The target is a DsrE family protein from the Terrabacteria group, and the chain shown may be a single domain of it.

Target sequence: MAVITVKVSGAPYGSEAFYNTMRFVLAALSEGHEVNVFLLGDAVAAARKGQETPEFPGLLEGAMPNAEELLKSAIRMGARVKACGVCCKQRAITQEDMVEGCSIGSMKDLANWIVYSDKSVDF

The binder is a helical minibinder of 92 residues, with this starting sequence: GLSFSDMRLLYKIFTILRRAIAQGKLDNPEPVFEQIEEVIKEFGVDLKEVIEKLENEDNINELPEDVREEFEKNPKFRELLKKLIEYLKERA

This is the structural model for those sequences.
């Protein structure tokens, strides 16, 4: 069993980066590891409440996976989630806008998480 | 202060305890304590040294804010930590 800090900076939609990050996080949690998730840059938008991912008729793939639901799933499995405070301010995201279980964090928080974890992974 | 290895061990112990509380394992914590004992063995540290470090509250103040706040704000966490220390003392 390990403590893993995962940091992600890619937007929650428009690429696979956030999706693949959350697949890793969910897999690590299911293997019994402790996971810290730090959201940077555009990734902080994943923490907003009320995201909708509509399906498009006639497409096999449909809508992109719902980033809020992926994050909630990780939180239910025990992930600790923080979002960069500066990045949130730049995007007009407040603590009240975020899903339960996600909190505002600083670069000091991220540094401490990385220093005292067994592994860190950057997406 | 604590060595880098000691800080990693204590942080790992505290994160395991925090998850056990979140999962409602307070009534039967022995499997969690066995898991922690295996972690201590993997670090190769003497149990008596770990017990001393866990009992010293100054060491807790050196840990990352998330686990330090859990210790300060959650009586169930402090209770579980005491039970862990008792468990480890019986095995030292």
């Amino acid at each position: 069993m390990a403590v893993i800090t995962v940091k992600v900076s890619g937007a929650p939609y428009g690429s696979e980066a956030f999706y693949n990050t959350m697949r890793f996080v969910l897999a690590a949690l299911s293997e019994g590891h402790e996971v810290n998730v730090f959201l940077l840059g555009d990734a902080v938008a994943a923490a907003r409440k009320g995201q909708e991912t509509p399906e498009f008729p006639g497409l096999l793939e449909g809508a992109m996976p719902n980033a809020e639901e992926l994050l909630k799933s990780a939180i239910r499995m025990g992930a600790r989630v923080k979002a960069c405070g500066v990045c949130c301010k730049q995007r007009a995201i407040t603590q009240e806008d975020m899903v339960e279980g996600c909190s505002i964090g600083s670069m000091k928080d991220l540094a401490n998480w990385i220093v005292y974890s067994d592994k860190s992974v950057d997406f | 202060g604590l060595s880098f290895s000691d800080m990693r061990l204590l942080y790992k112990i505290f994160t395991i305890l925090r998850r056990a509380i979140a999962q409602g394992k307070l009534d039967n914590p022995e499997p969690v304590f066995e898991q922690i004992e295996e972690v201590i063995k993997e670090f190769g540290v003497d149990l008596k040294e770990v017990i001393e470090k866990l009992e010293n509250e100054d060491n807790i103040n050196e840990l990352p804010e998330d686990v330090r706040e859990e210790f300060e704000k959650n009586p169930k966490f402090r209770e579980l930590l005491k039970k862990l220390i008792e468990y480890l003392k019986e095995r030292a």

The site combines strands, helices and loops. The target's strands contribute Val3, Glu34, Asn36, Arg80 and Lys82, its helices Leu29, Met77, Asp109, Trp113 and Tyr116, and its loops Met1, His33, Gly78 and Asp118. All structures and binding effects described here are computational predictions, with no experimental measurement behind them. The starting design cannot be placed on the target with confidence, and each mutant is made from, and compared with, the best design so far.

## Mutant 1

F4K/M7F/R8H is predicted to be deleterious. These mutations in the binder's first helix trade an aromatic ring for a positive charge, add a ring at position 7 and replace arginine with the mostly neutral histidine. The binding mode is uncertain before and after, so no contact explains the decline. The starting design stays.

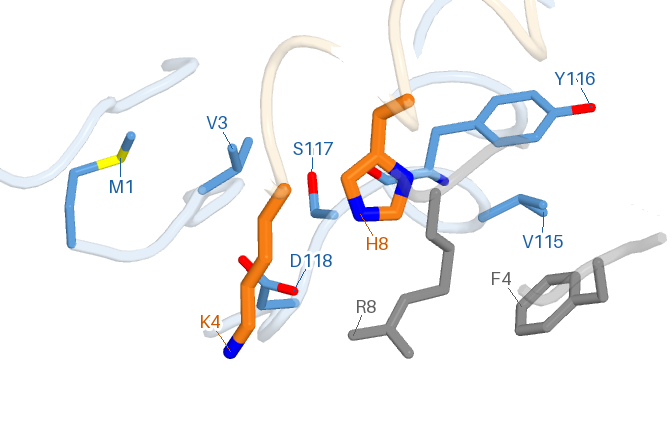
F4K and R8H with target Met1, Val3, Tyr116 and Asp118, showing old side chains in gray, new ones in orange and target residues in blue. Dashes in these pictures mark polar contacts in a single prediction; the text goes by what most predictions agree on, which may be fewer bonds.

## Mutant 2

F4M is predicted to be neutral. Methionine keeps this first-helix position hydrophobic while making it more flexible, but the binder still has no reliable placement. Phe4 is retained.

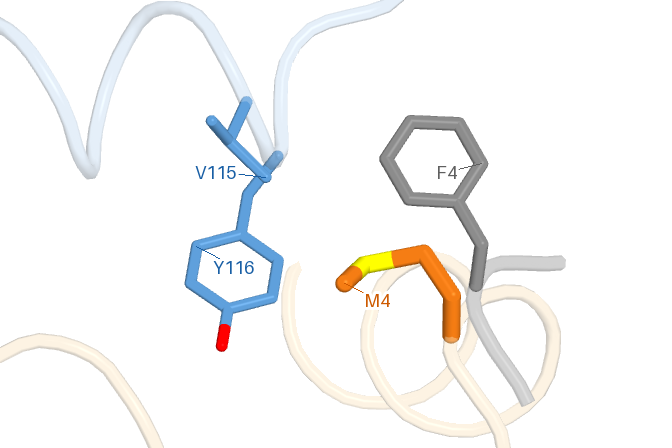
F4M with target Val115 and Tyr116.

## Mutant 3

For F43Y, the predicted effect is negligible. The mutation adds a hydroxyl to a ring in the binder's second helix. Phe43 has no dependable contacts to compare, and Tyr43 only grazes target Asp118. The mutation is not kept.

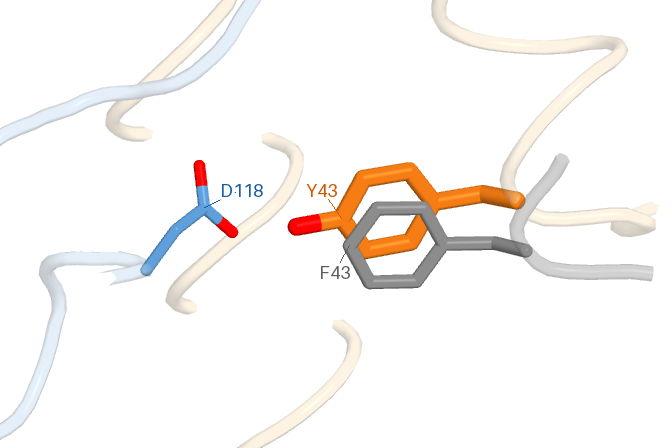
F43Y with target Asp118.

## Mutant 4

T15R/P64S/D66Y has a negative predicted effect. It puts a long cation in the binder's first helix, loosens a loop by removing proline, and swaps an acid in the fifth helix for an aromatic ring. With neither design docked convincingly, the loss cannot be traced to a contact or to one mutation. The set is dropped.

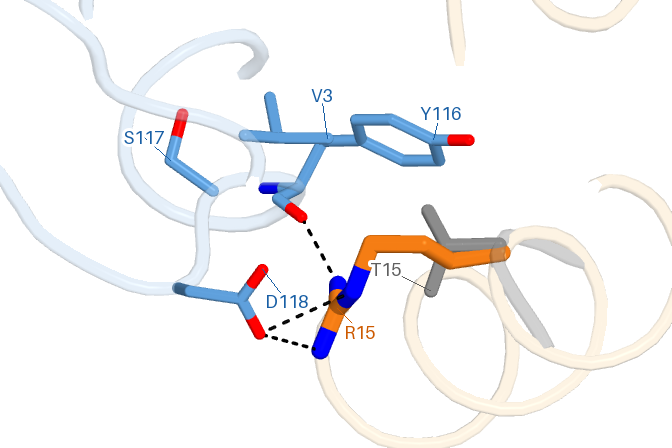
T15R with target Val3, Tyr116, Ser117 and Asp118, with the old binder laid onto the new pose.

## Mutant 5

D66E is predicted to be neutral. The fifth-helix side chain keeps its charge and grows by a methylene. Because the pose remains unresolved, this says little about which acid would suit a formed interface. The starting design is still the best so far.

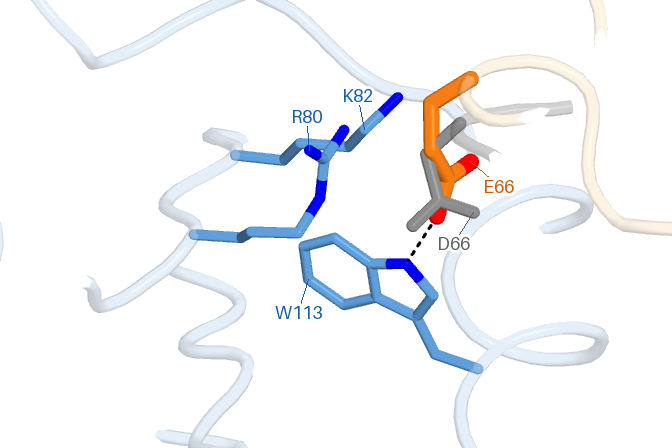
D66E with target Arg80, Lys82 and Trp113.

## Mutant 6

The predicted effect of F4S is also close to nil. Replacing the first-helix ring with a small polar group leaves the binding mode as uncertain as before, so there are no contacts to interpret. Phe4 stays.

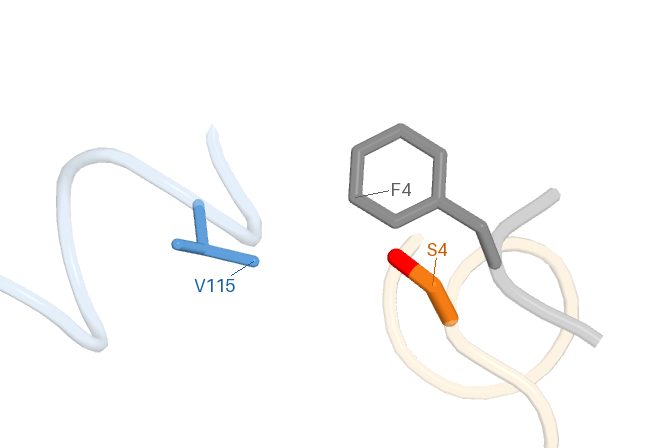
F4S with target Val115.

## Mutant 7

I21V/Q23L is predicted to be strongly beneficial. Both mutations lie in the first helix of a binder that until now lacks a credible pose. In the mutant, Leu23 rests against target Met77, while Val21 makes no consistent contact with the target.

Leucine is a natural partner for methionine's nonpolar side chain and, unlike glutamine, has no amide to desolvate. That contact may help anchor the helix, although Val21 could contribute through the binder's own packing, and neither mutation is tested alone. Both are carried forward.

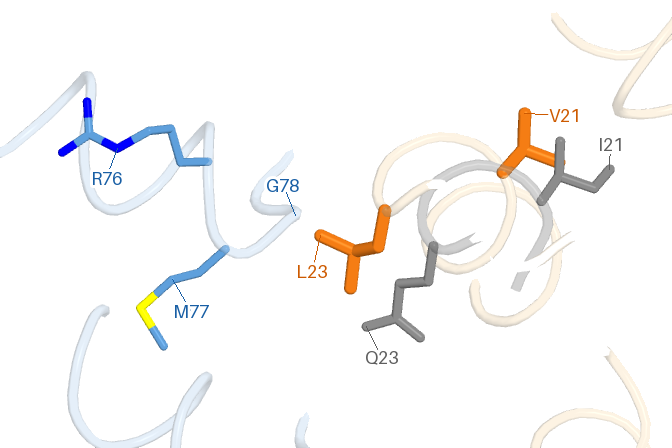
Q23L and I21V with target Arg76, Met77 and Gly78.

## Mutant 8

The predicted effect of V67P is positive. Val67, in the binder's fifth helix, only brushes target Arg80, and Pro67 has no persistent target contact. The gains appear nearby: binder Asp66 forms a salt bridge with target Lys82, and binder Glu70 forms one with target Arg80. Asp66 also moves close to the like-charged target Asp109.

Proline restricts the backbone and is often tolerated near the start of a helix. It may position the neighbouring acids so that their new pairings outweigh the repulsion. This mutant becomes the best design so far.

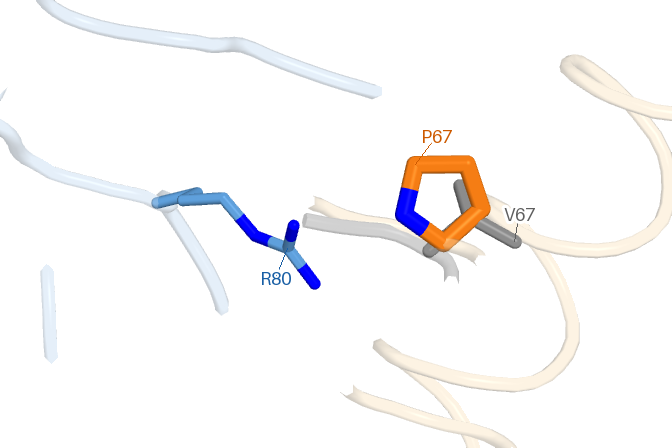
V67P with target Arg80.

## Mutant 9

R19Q is predicted to be strongly deleterious. From the binder's first helix, Arg19 hydrogen-bonds to the backbone of target Leu29, His33 and Met77, lies against Glu34 and Gly78, and forms a salt bridge with Glu34. Gln19 keeps the packing and hydrogen-bonds to Glu34 and the Gly78 backbone, but loses the salt bridge and the original backbone bonds. Elsewhere, binder Tyr11 loses its hydrogen bond to target Asn36, and binder Asp66 is no longer close to target Asp109.

Arginine's long reach and broad array of donors suit a cluster of backbone carbonyls beside an acid. A shorter, neutral amide apparently cannot stand in for it, and Arg19 is retained.

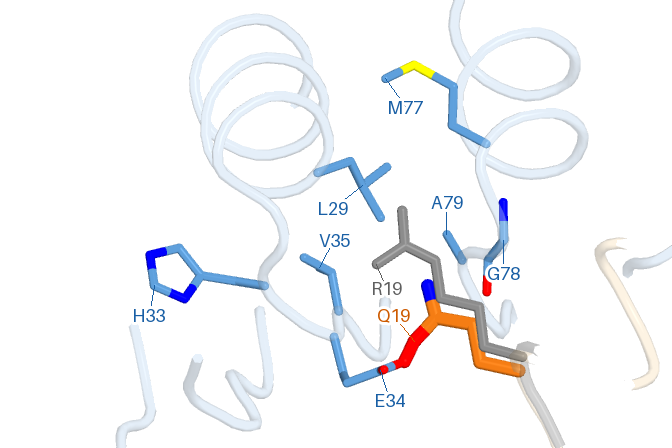
R19Q with target Leu29, His33, Glu34, Met77 and Gly78.

## Mutant 10

E70D is predicted to be beneficial. Both acids form a salt bridge from the binder's fifth helix to target Arg80, so the contacts do not explain the gain. The shorter aspartate may hold the same pairing with less loss of flexibility. Asp70 joins the best design so far.

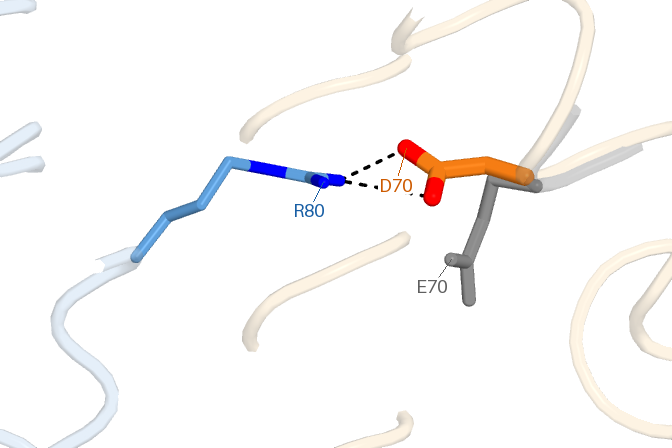
E70D with target Arg80.

## Mutant 11

With D66S, the predicted effect is negative. Binder Asp66 lies against target Arg80, forms salt bridges with Arg80 and Lys82, and hydrogen-bonds to Trp113, at the price of sitting near Asp109. Ser66 hydrogen-bonds to Arg80 and Trp113 and packs against Trp113, but cannot pair charges. Binder Tyr11 gains contact with target Trp113, and binder Glu69 picks up a salt bridge to target Lys82.

These replacements, even with the repulsion relieved, seem to be worth less than a carboxylate serving both basic residues. Asp66 stays.

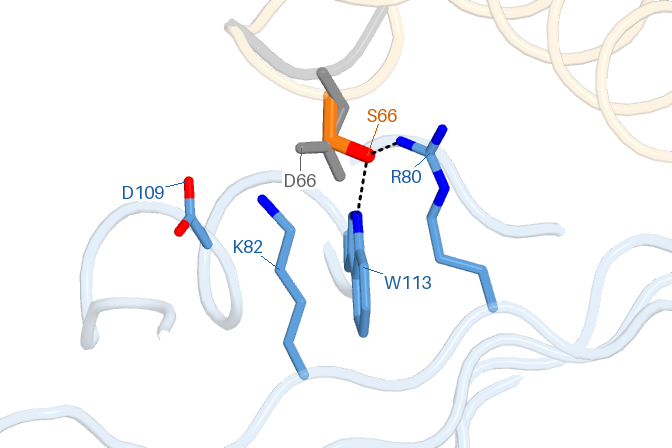
D66S with target Arg80, Lys82, Asp109 and Trp113.

## Mutant 12

I16W/R19N has a large negative predicted effect. In the binder's first helix, Trp16 preserves the packing of Ile16 against target Met1 and Glu34 and adds a hydrogen bond to Glu34. Asn19 touches and hydrogen-bonds to Glu34, but gives up arginine's salt bridge, its contact with Gly78 and its bonds to the backbone of His33 and Met77. Binder Lys12 also loses its hold on target Met1 and Val3.

As with R19Q, a short amide at position 19 accompanies a steep decline, which makes the loss of arginine a likely cause. The bulky tryptophan may contribute by displacing Lys12. Neither mutation is kept.

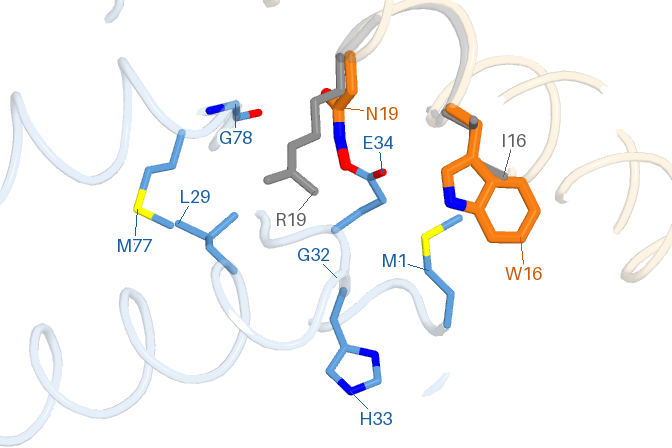
R19N and I16W with target Met1, His33, Glu34, Met77 and Gly78.

## Mutant 13

M7S/T15A/A22V, all in the binder's first helix, is predicted to be beneficial. Ser7 sits against target Tyr116, as Met7 does. Ala15 keeps threonine's contact with target Glu34 but not with Val3. Val22 lightly touches target Ile75, Arg76 and Gly78, where Ala22 has no lasting contact.

Binder Arg19 now also packs against target Leu29, and binder Asp66 is no longer close to target Asp109. On the other hand, binder Tyr11 loses its hydrogen bond to target Asn36, and binder Pro64 its contact with target Asn112. The small, helix-favoring alanine may let the helix seat better, but the credit cannot be divided among the mutations. All three are carried forward.

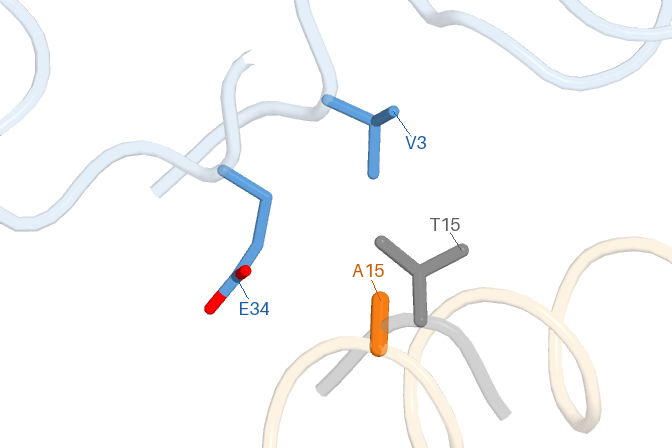
T15A with target Val3 and Glu34.

## Mutant 14

A15Y/V39Y is predicted to be strongly deleterious. Where binder Ala15 touches only target Glu34, Tyr15 also spreads over Val3, Asn36 and Arg80, hydrogen-bonding to the last two. In the binder's second helix, Val39 rests on target Met1, whereas Tyr39 makes no stable target contact. Binder Arg19 loses its packing against target Leu29 and Gly78.

The extra contacts at position 15 do not yield a better design. The ring may prop the helix away from its seat and disturb Arg19, though the change at position 39 could be responsible too. Both mutations are discarded.

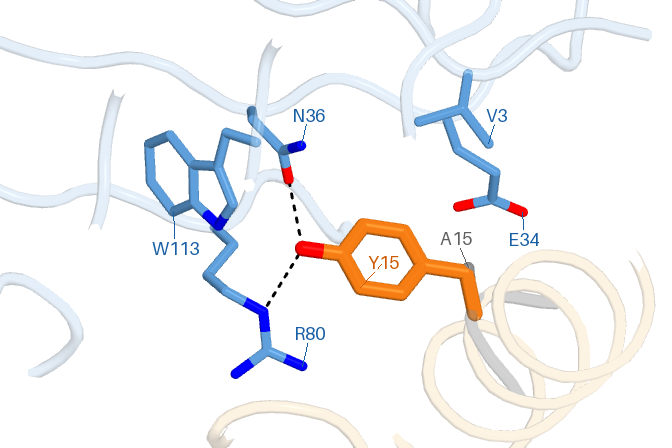
A15Y with target Val3, Glu34, Asn36, Arg80 and Trp113.

## Mutant 15

For D66V, the predicted effect is large and negative. Binder Val66 still lies against target Arg80, but loses aspartate's salt bridges to Arg80 and Lys82 and its hydrogen bond to Trp113. The first helix is affected as well: Arg18 gains a salt bridge to target Glu34, while Lys12 loses contact with target Val3, and Arg19 with target Leu29 and Gly78.

Serine keeps some hydrogen bonding here and costs less than valine does, although the two are tested in different backgrounds. This suggests that the patch needs a polar partner, preferably an acidic one. Asp66 is retained.

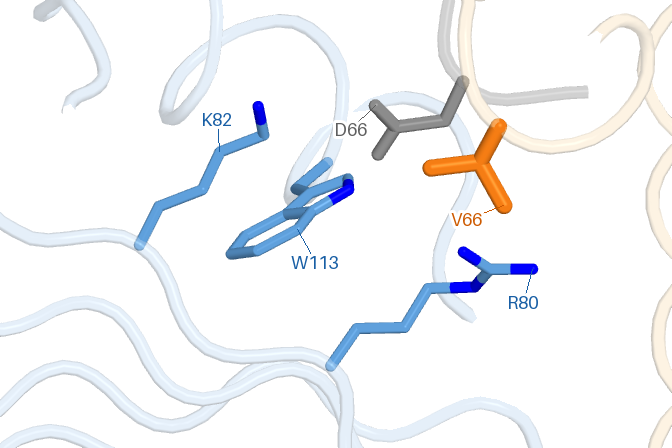
D66V with target Arg80, Lys82 and Trp113.

## Mutant 16

K12S/I16G/V22I is predicted to be deleterious. In the binder's first helix, Lys12 lies along target Met1 and Val3, hydrogen-bonds to the Met1 backbone and forms a salt bridge with Asp118. Ser12 merely skims Met1 and Val3. Gly16 likewise reduces the packing of Ile16 on Met1 to faint contact with Met1 and Glu34. Ile22 meets target Gly78 more firmly than Val22 does.

A weaker grip on the target's N-terminus is a plausible cause, and glycine may also destabilize the helix. The individual effects are not separated, and the set is dropped.

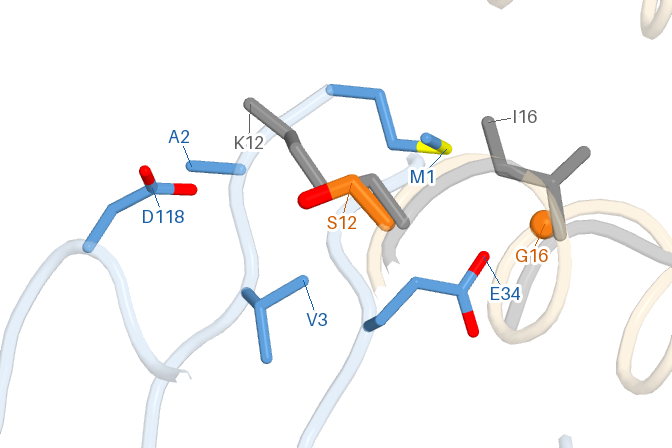
K12S and I16G with target Met1, Val3, Glu34 and Asp118.

## The final design

The best design overall is mutant 13, which carries M7S/T15A/I21V/A22V/Q23L/V67P/E70D relative to the start. Its predicted improvement is large, and its interface is modelled with confidence.

Final sequence: GLSFSDSRLLYKIFAILRRAVVLGKLDNPEPVFEQIEEVIKEFGVDLKEVIEKLENEDNINELPEDPREDFEKNPKFRELLKKLIEYLKERA

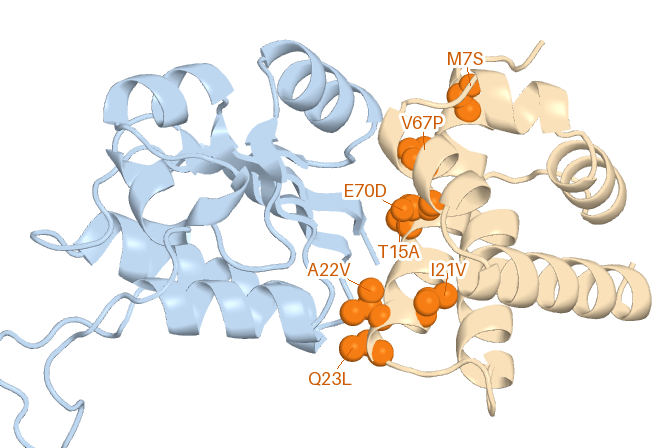
The final complex, with the target in pale blue, the binder in pale orange and the side chains that differ from the start as orange spheres.

## What the target wants

The predictions favor a binder that lays its first helix across the site and brings acids from its fifth helix to the target's basic strand residues. The clearest preferences, each supported by single mutations, are at binder positions 19 and 66. Arginine at 19 reaches the backbone of target Leu29, His33 and Met77. Aspartate at 66 engages target Arg80, Lys82 and Trp113. Beside it, proline is favored over valine at 67, and aspartate over glutamate at 70, where it pairs with Arg80.

Evidence from combined mutations is less specific. It favors a hydrophobic residue such as leucine at binder position 23 against target Met77, a small residue at 15 over target Glu34, and lysine at 12 reaching target Met1 and Asp118, with aliphatic residues at 16 and 39 covering Met1. In the final model, binder Phe4, Ser7, Tyr11 and Pro64 also surround target Tyr116, and binder Arg8 pairs with target Asp118, though no mutant isolates the value of these contacts in a settled pose.

The predictions argue against short neutral amides at binder position 19 and uncharged residues at 66, especially a nonpolar one. More tentatively, they disfavor aromatic bulk at 15, 16 and 39, and cutting back the side chains at 12 and 16.